The target is a Myb-like domain-containing protein from Lactococcus.

Target sequence: MASRTRRKTEAGMTYRNWDESEEKKLYELSTKGFSDSEISLMIDRSVSAIANRRYFLRERGDWDKIAEGGDEI

Starting nanobody, numbered sequentially along the chain: QVQLVESGGGLVQAGGSLRLSCAASGILELLILIAWYRQDPGKQRALVARIFFTGRIQYDDSVKGRFTISRDNAKNTVHLQMNSLKPEDTAVYYCNAWLLLGLEDYWGQGTQVTVSS

The predicted pose of the binder on its target:
Amino acid sequence: MASRTRRKTEAGMTYRNWDESEEKKLYELSTKGFSDSEISLMIDRSVSAIANRRYFLRERGDWDKIAEGGDEI
Amino acid sequence: QVQLVESGGGLVQAGGSLRLSCAASGILELLILIAWYRQDPGKQRALVARIFFTGRIQYDDSVKGRFTISRDNAKNTVHLQMNSLKPEDTAVYYCNAWLLLGLEDYWGQGTQVTVSS
Repeated sequence: MASRTRRKTEAGMTYRNWDESEEKKLYELSTKGFSDSEISLMIDRSVSAIANRRYFLRERGDWDKIAEGGDEI
Repeated sequence: QVQLVESGGGLVQAGGSLRLSCAASGILELLILIAWYRQDPGKQRALVARIFFTGRIQYDDSVKGRFTISRDNAKNTVHLQMNSLKPEDTAVYYCNAWLLLGLEDYWGQGTQVTVSS
């Protein structure tokens, strides 16, 4: 699936135009135990893009914020 | 929308077998993860077995070698073959499925499995 966002958004600064929807999917699929190769098939991003994005979010402290703002109801 | 209906539970003697089935119906998209959970009184649901859309399977260590999860994509049905049942396997078993669109999950109503010694 191609990206649905423009290069840059106010809410989420990414080098490769990750938007909040994609980051939420990445978080939810990761926590449900999908492999990066499986996530790659569902988000239409390379395995390396997925791994790098997760690492970046964790290093920036934003990974936990997705959990807080995206709590499963 | 998806409905999940479990069947195949019941009372069985220790050492016996049961086959649980989970039939999915409704407007269906790709089911990306289908799982069986169990719930003991007063506890949260615990994963027993799951099967991913790629065919990858995971089991809880306590059921490996005794339980087998399988998927019939033509019928949108998932099965849990439960062999060598023990009294400790007594629980309510739930089917759980995730859809790709919206990343929503659905649960069945549960089926009781009771294993007598």

All structures and outcomes here are computed predictions, with none measured by experiment.

## Design 1

Q: The binder's Phe52 (CDR2) rests on target Gly33, Phe34 and Glu38, while Asp105 (CDR3) has no steady contact. With leucine in place of Phe52 and serine in place of Asp105, would predicted binding get stronger?

A: No, it would weaken greatly, and the binder cannot be placed reliably. Losing the aromatic ring may matter, but the two mutations are not separated.

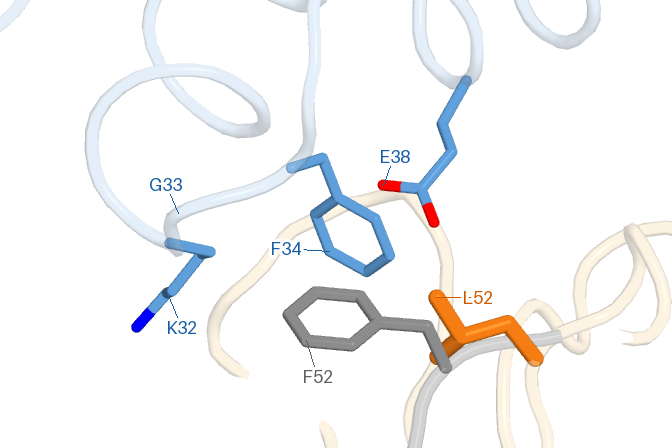
Leucine in place of Phe52 near target Lys32, Gly33, Phe34 and Glu38, with the old side chain gray, the new one orange and target residues blue. Here and below, any dashes link polar atoms that lie close in one sampled model; the text follows the consensus of the predictions, so the two can differ.

## Design 2

Q: The binder's Arg56 (CDR2) forms a salt bridge with target Glu38 and a hydrogen bond to the Gly33 backbone. Is phenylalanine in place of Arg56 a predicted improvement over the incumbent, the best design so far?

A: No, it is a large step backward, leaving the binding pose uncertain. Phenylalanine offers neither a charge nor a side-chain hydrogen-bond donor, which probably explains the loss.

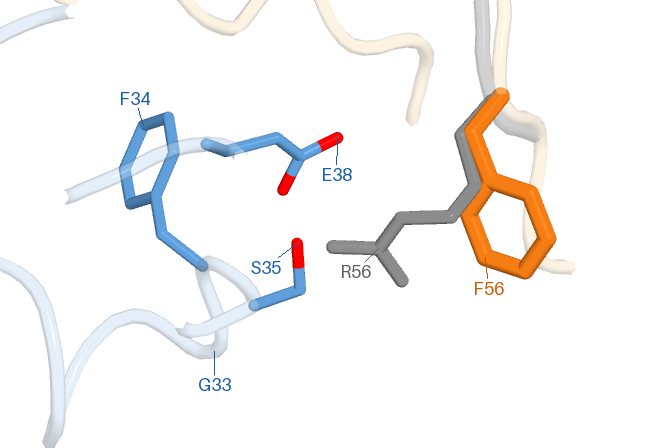
Phenylalanine in place of Arg56, overlaid on the earlier pose, with target Gly33, Phe34, Ser35 and Glu38.

## Design 3

Q: The binder's Arg50 (CDR2) hydrogen-bonds to the backbone of target Lys32. Is phenylalanine in place of Arg50 predicted to strengthen or weaken binding?

A: It is predicted to weaken it sharply, and no dependable pose emerges. Arginine's long reach to that backbone seems important, and a phenyl ring cannot supply the bond.

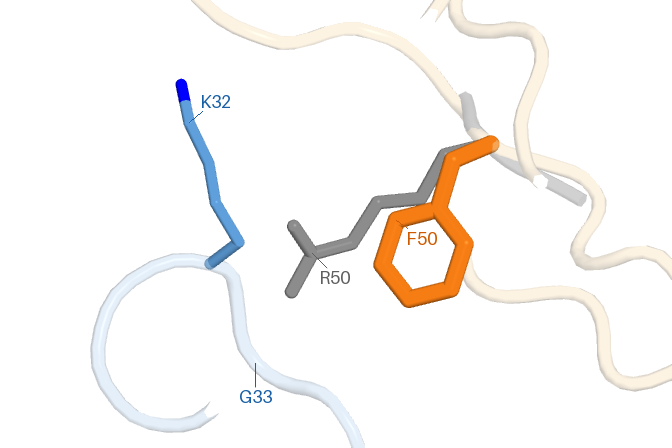
Phenylalanine in place of Arg50, overlaid on the earlier pose, with target Lys32 and Gly33.

## Design 4

Q: The binder's Leu103 (CDR3) lies against Lys25, Glu28 and Leu29 on a target helix. With aspartate in place of Leu103, would predicted binding get stronger?

A: No, it would stay about the same, so the incumbent stands. Asp103 sits near the like-charged Glu28, but binder Leu100 gains target Lys25 and binder Asp105 forms a salt bridge with target Lys32. These gains may offset the repulsion and lost packing.

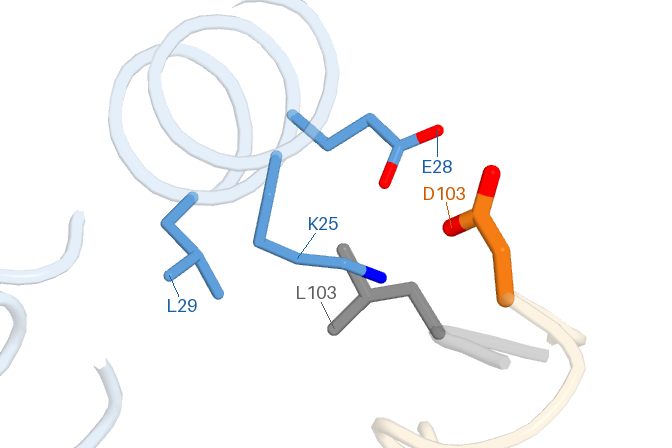
Aspartate in place of Leu103, with target Lys25, Glu28 and Leu29.

## Design 5

Q: The binder's Leu101 (CDR3) makes no consistent contact with the target. Is proline in place of Leu101 a predicted improvement?

A: No, it is on par and is not kept. Pro101 only grazes target Lys25, so this position probably contributes little directly.

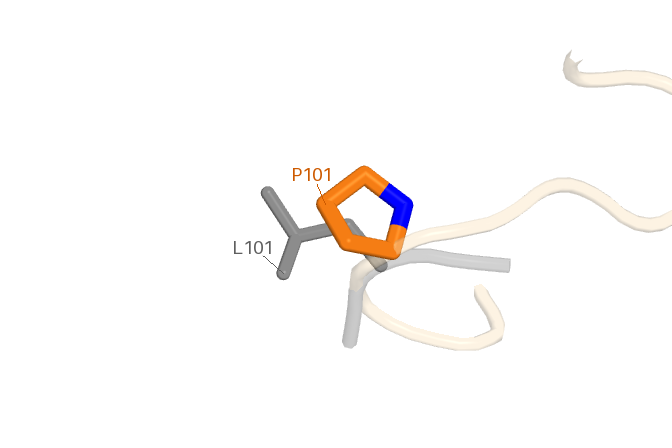
Proline in place of Leu101, with no target residue near enough to draw.

## Design 6

Q: The binder's Trp98 (CDR3) leans on target Lys32, while Leu101 has no lasting contact. Are phenylalanine in place of Trp98 and proline in place of Leu101 together predicted to strengthen or weaken binding?

A: They are predicted to strengthen it, and both pass into the new incumbent. Phe98 touches target Lys32 and Phe34, Pro101 holds no steady contact, and binder Asp105 gains a salt bridge with Lys32. Proline alone was neutral, which points to the smaller ring fitting better, though proline may assist it.

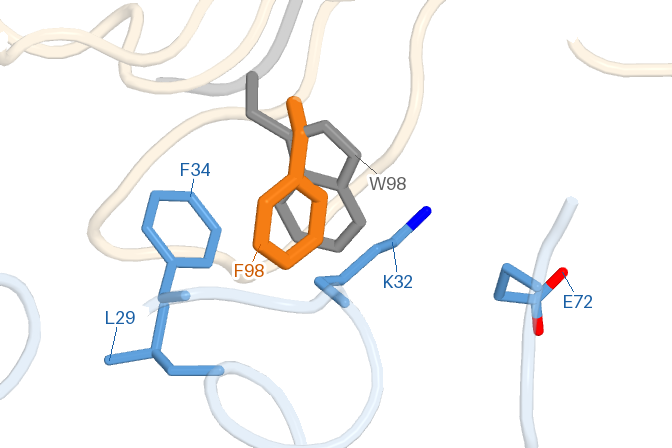
Phenylalanine in place of Trp98, with target Leu29, Lys32, Phe34 and Glu72.

## Design 7

Q: The binder's Leu33 (CDR1) contacts target Phe34, and Arg50 bonds to the target's Lys32 backbone. With isoleucine in place of Leu33 and asparagine in place of Arg50, would predicted binding get stronger?

A: No, it would fall steeply. Ile33 touches both Lys32 and Phe34, but the shorter Asn50 loses steady contact. The missing hydrogen bond is a plausible cause, as in design 3, though isoleucine may share the blame.

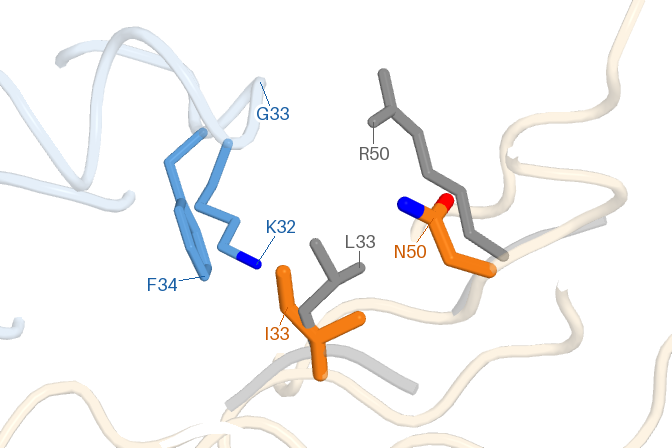
Isoleucine in place of Leu33 and asparagine in place of Arg50, with target Lys32, Gly33 and Phe34.

## Design 8

Q: The binder's Asp105 now forms a salt bridge with target Lys32. Is glycine in place of Asp105 a predicted improvement?

A: No, it is a major setback. Gly105 has no stable contact, suggesting that the charge pair matters. Glycine may also loosen CDR3.

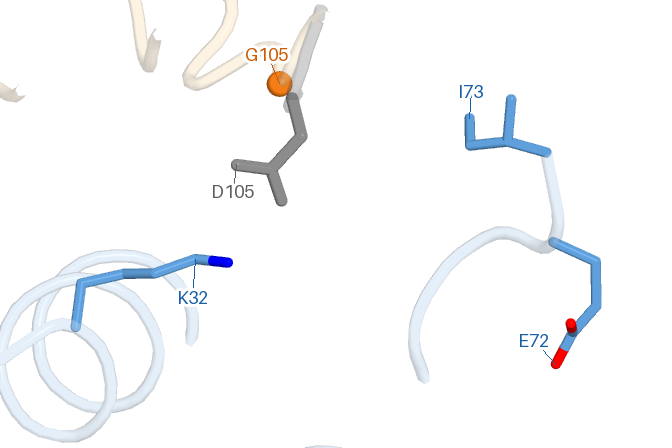
Glycine in place of Asp105, with target Lys32, Glu72 and Ile73.

## Design 9

Q: The binder's Phe52 covers target Gly33, Phe34 and Glu38, and Phe98 meets Lys32 and Phe34. Are leucine in place of Phe52 and valine in place of Phe98 predicted to strengthen or weaken binding?

A: They are predicted to weaken it greatly. Leu52 keeps only Phe34, Val98 keeps only Lys32, and binder Phe53 loses Glu38. Smaller aliphatic side chains apparently cover less of this surface, though their separate costs are unknown.

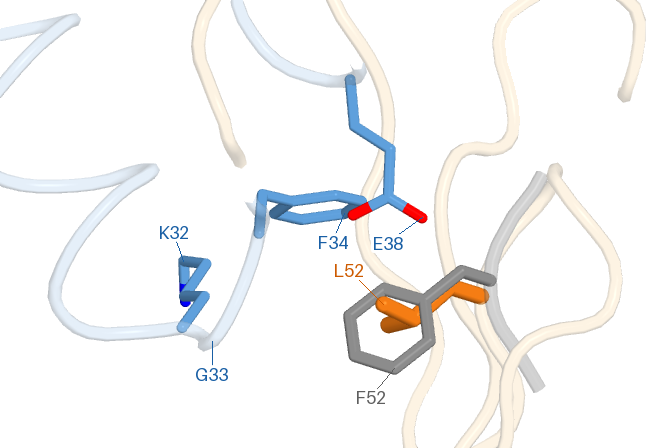
Leucine in place of Phe52, with target Lys32, Gly33, Phe34 and Glu38.

## Design 10

Q: The binder's Leu100 (CDR3) sits against target Met42. With phenylalanine in place of Leu100, would predicted binding get stronger?

A: Yes, it would, and this design becomes the incumbent. Phe100 reaches target Lys25, Met42 and Ile43. The broader ring likely buries more nonpolar surface, including the hydrocarbon stem of the lysine.

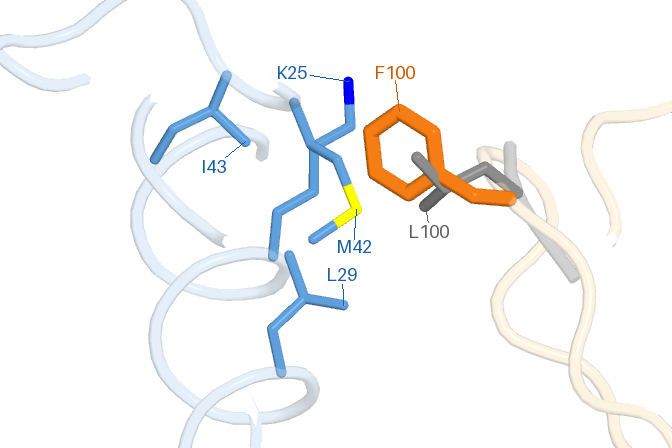
Phenylalanine in place of Leu100, with target Lys25, Leu29, Met42 and Ile43.

## Design 11

Q: The binder's Ile32 (CDR1) touches target Phe34 and Met42, and Phe100 spans Lys25, Met42 and Ile43. Is a design with glutamate in place of Ile32 and asparagine in place of Phe100 a predicted improvement?

A: No, it ranks far lower. Glu32 keeps both neighbors, Asn100 touches Met42 and hydrogen-bonds to Lys25, and binder Phe98 gains target Leu29. Contact with Ile43 is lost, however, and burying polar groups against this greasy patch is probably costly.

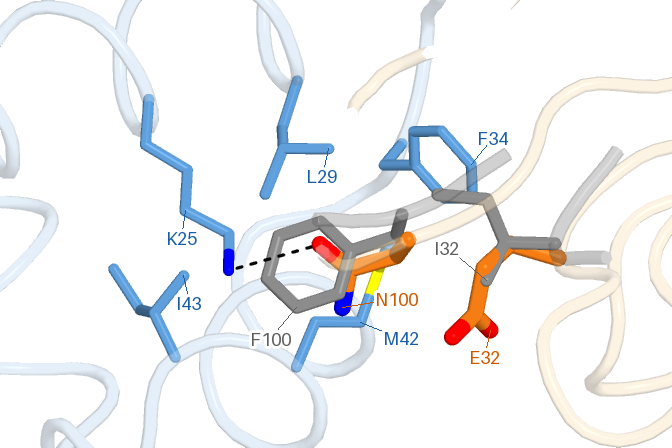
Asparagine in place of Phe100 and glutamate in place of Ile32, with target Lys25, Leu29, Phe34, Met42 and Ile43.

## Design 12

Q: The binder's Leu33 contacts target Phe34, while Leu103 now rests on Lys25 and Glu28. Are proline in place of Leu33 and methionine in place of Leu103 predicted to strengthen or weaken binding?

A: They are predicted to weaken it severely. Pro33 keeps Phe34, but Met103 only brushes Glu28. Binder Ile32 loses Phe34 and Met42, Phe100 loses Lys25, and Arg50 nears the like-charged Lys32, although Phe98 gains Leu29 and Pro101 gains Lys25. Proline may distort CDR1, but it is not tested alone.

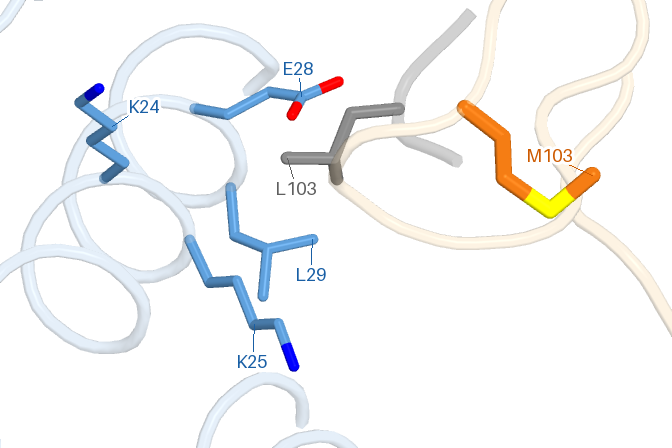
Methionine in place of Leu103, with target Lys24, Lys25, Glu28 and Leu29.

## Design 13

Q: The binder's Phe100 packs against target Lys25, Met42 and Ile43. With tyrosine in place of Phe100, would predicted binding get stronger?

A: No, it would be about equal, and phenylalanine stays. Tyr100 retains Lys25 and Met42 and trades Ile43 for a hydrogen bond to the Met42 backbone. The shared aromatic ring seems to be what counts.

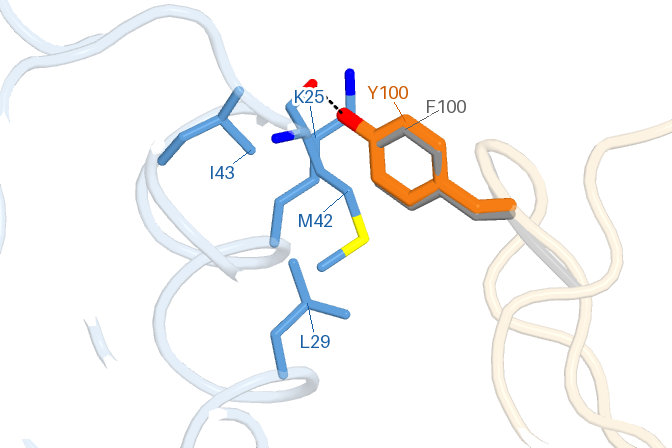
Tyrosine in place of Phe100, with target Lys25, Leu29, Met42 and Ile43.

## Design 14

Q: The binder's Phe98 meets target Lys32 and Phe34, and Leu103 meets Lys25 and Glu28. Is a design with tryptophan in place of Phe98 and glutamate in place of Leu103 a predicted improvement?

A: No, it is a step backward. Glu103 loses steady contact, while Trp98 adds target Glu28 and Leu29. Binder Leu33 also gains Lys32, and Pro101 gains Lys25 and Leu29. These extra contacts do not explain the decline, which could reflect undoing the ring change of design 6, losing Leu103, or both.

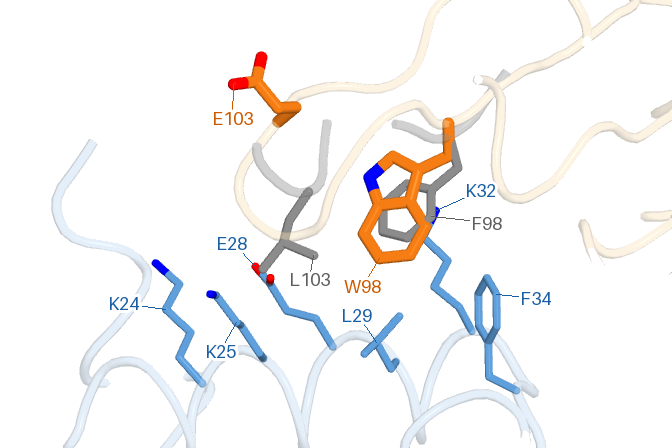
Tryptophan in place of Phe98 and glutamate in place of Leu103, with target Lys24, Lys25, Glu28, Leu29, Lys32 and Phe34.

## Design 15

Q: The binder's Phe100 covers target Lys25, Met42 and Ile43, and Asp105 pairs with Lys32. Are threonine in place of Phe100 and phenylalanine in place of Asp105 predicted to strengthen or weaken binding?

A: They are predicted to weaken it greatly, with no trustworthy pose. The ring at 100 and the charge at 105 each looked valuable earlier, so both losses probably contribute.

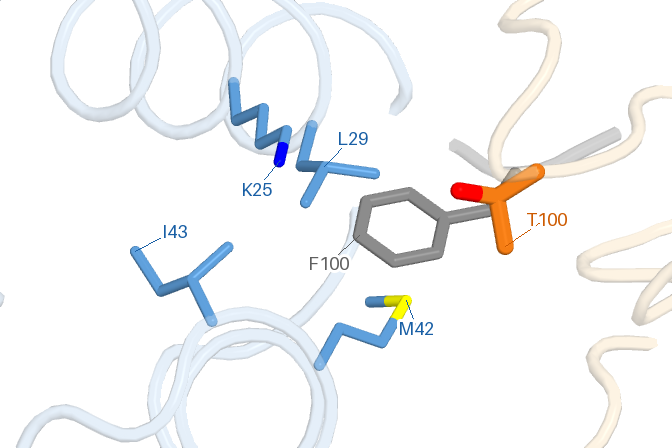
Threonine in place of Phe100, overlaid on the earlier pose, with target Lys25, Leu29, Met42 and Ile43.

## Design 16

Q: The binder's Arg50 bonds to the target's Lys32 backbone, and Leu103 lies on Lys25 and Glu28. With asparagine in place of Arg50 and isoleucine in place of Leu103, would predicted binding get stronger?

A: No, it would weaken. Asn50 only skims Lys32, and Ile103 scarcely reaches Glu28. Binder Phe100 loses Met42, although Leu33 gains Lys32 and Phe98 gains Glu28 and Leu29. The lost Arg50 hydrogen bond is again a suspect, but isoleucine may contribute.

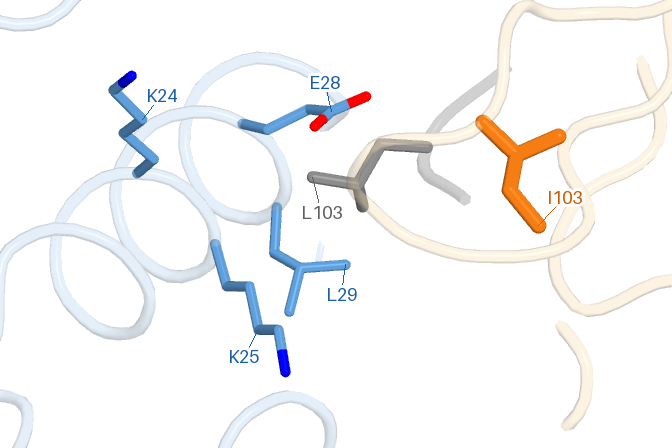
Isoleucine in place of Leu103, with target Lys24, Lys25, Glu28 and Leu29.

## Design 17

Q: The binder's Ile32 touches target Phe34 and Met42, and Phe52 rests on Gly33, Phe34 and Glu38. Is a design with leucine in place of Ile32 and valine in place of Phe52 a predicted improvement?

A: No, it falls far behind. Leu32 keeps both contacts, binder Leu30 gains Met42 and Leu103 gains Leu29, but Val52 retains only Phe34. Every design lacking Phe52 fares badly, suggesting that its ring matters, though each carries a second mutation.

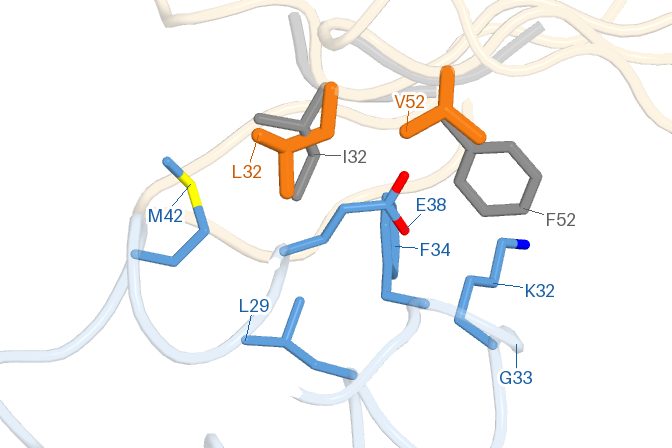
Leucine in place of Ile32 and valine in place of Phe52, with target Leu29, Lys32, Gly33, Phe34, Glu38 and Met42.

## The resulting binder

Design 10 is the overall best, with phenylalanine in place of both Trp98 and Leu100, and proline in place of Leu101. It is predicted to bind far better than the starting nanobody, with a confidently modelled interface.

Final sequence: QVQLVESGGGLVQAGGSLRLSCAASGILELLILIAWYRQDPGKQRALVARIFFTGRIQYDDSVKGRFTISRDNAKNTVHLQMNSLKPEDTAVYYCNAFLFPGLEDYWGQGTQVTVSS

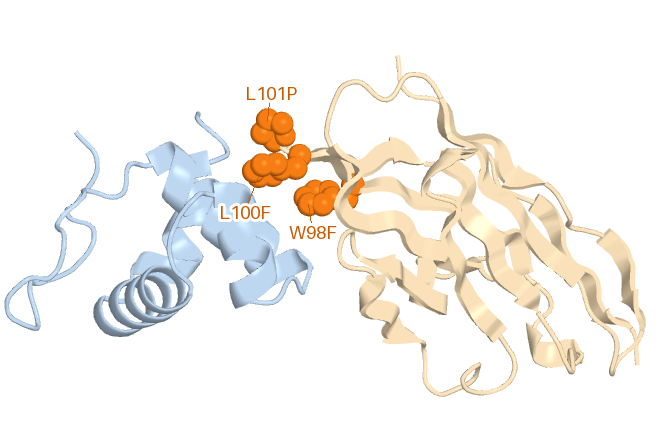
The final complex, with the target pale blue, the binder pale orange and side chains that differ from the start as orange spheres.

## What this target wants

The predictions favor nonpolar cover over target Phe34 and Met42, supplied by binder Ile32, Leu33, Phe52, Phe53, Phe98 and Phe100. Phenylalanine appears to suit position 98 better than tryptophan, while either phenylalanine or tyrosine serves at 100.

They also favor keeping three polar anchors on the binder: Arg50 for the target's Lys32 backbone, Arg56 for Glu38 and the Gly33 backbone, and Asp105 for the charge on Lys32. Binder Thr54 also hydrogen-bonds to Glu38, though neither it nor Phe53 is varied. Position 101 accepts leucine or proline, and nothing tried at 103 improves on leucine.

The changes to avoid, on these predictions, are removing those anchors and shrinking the aromatic rings to small aliphatic or polar side chains. Paired mutations also caution against a charge at 32 or a proline at 33.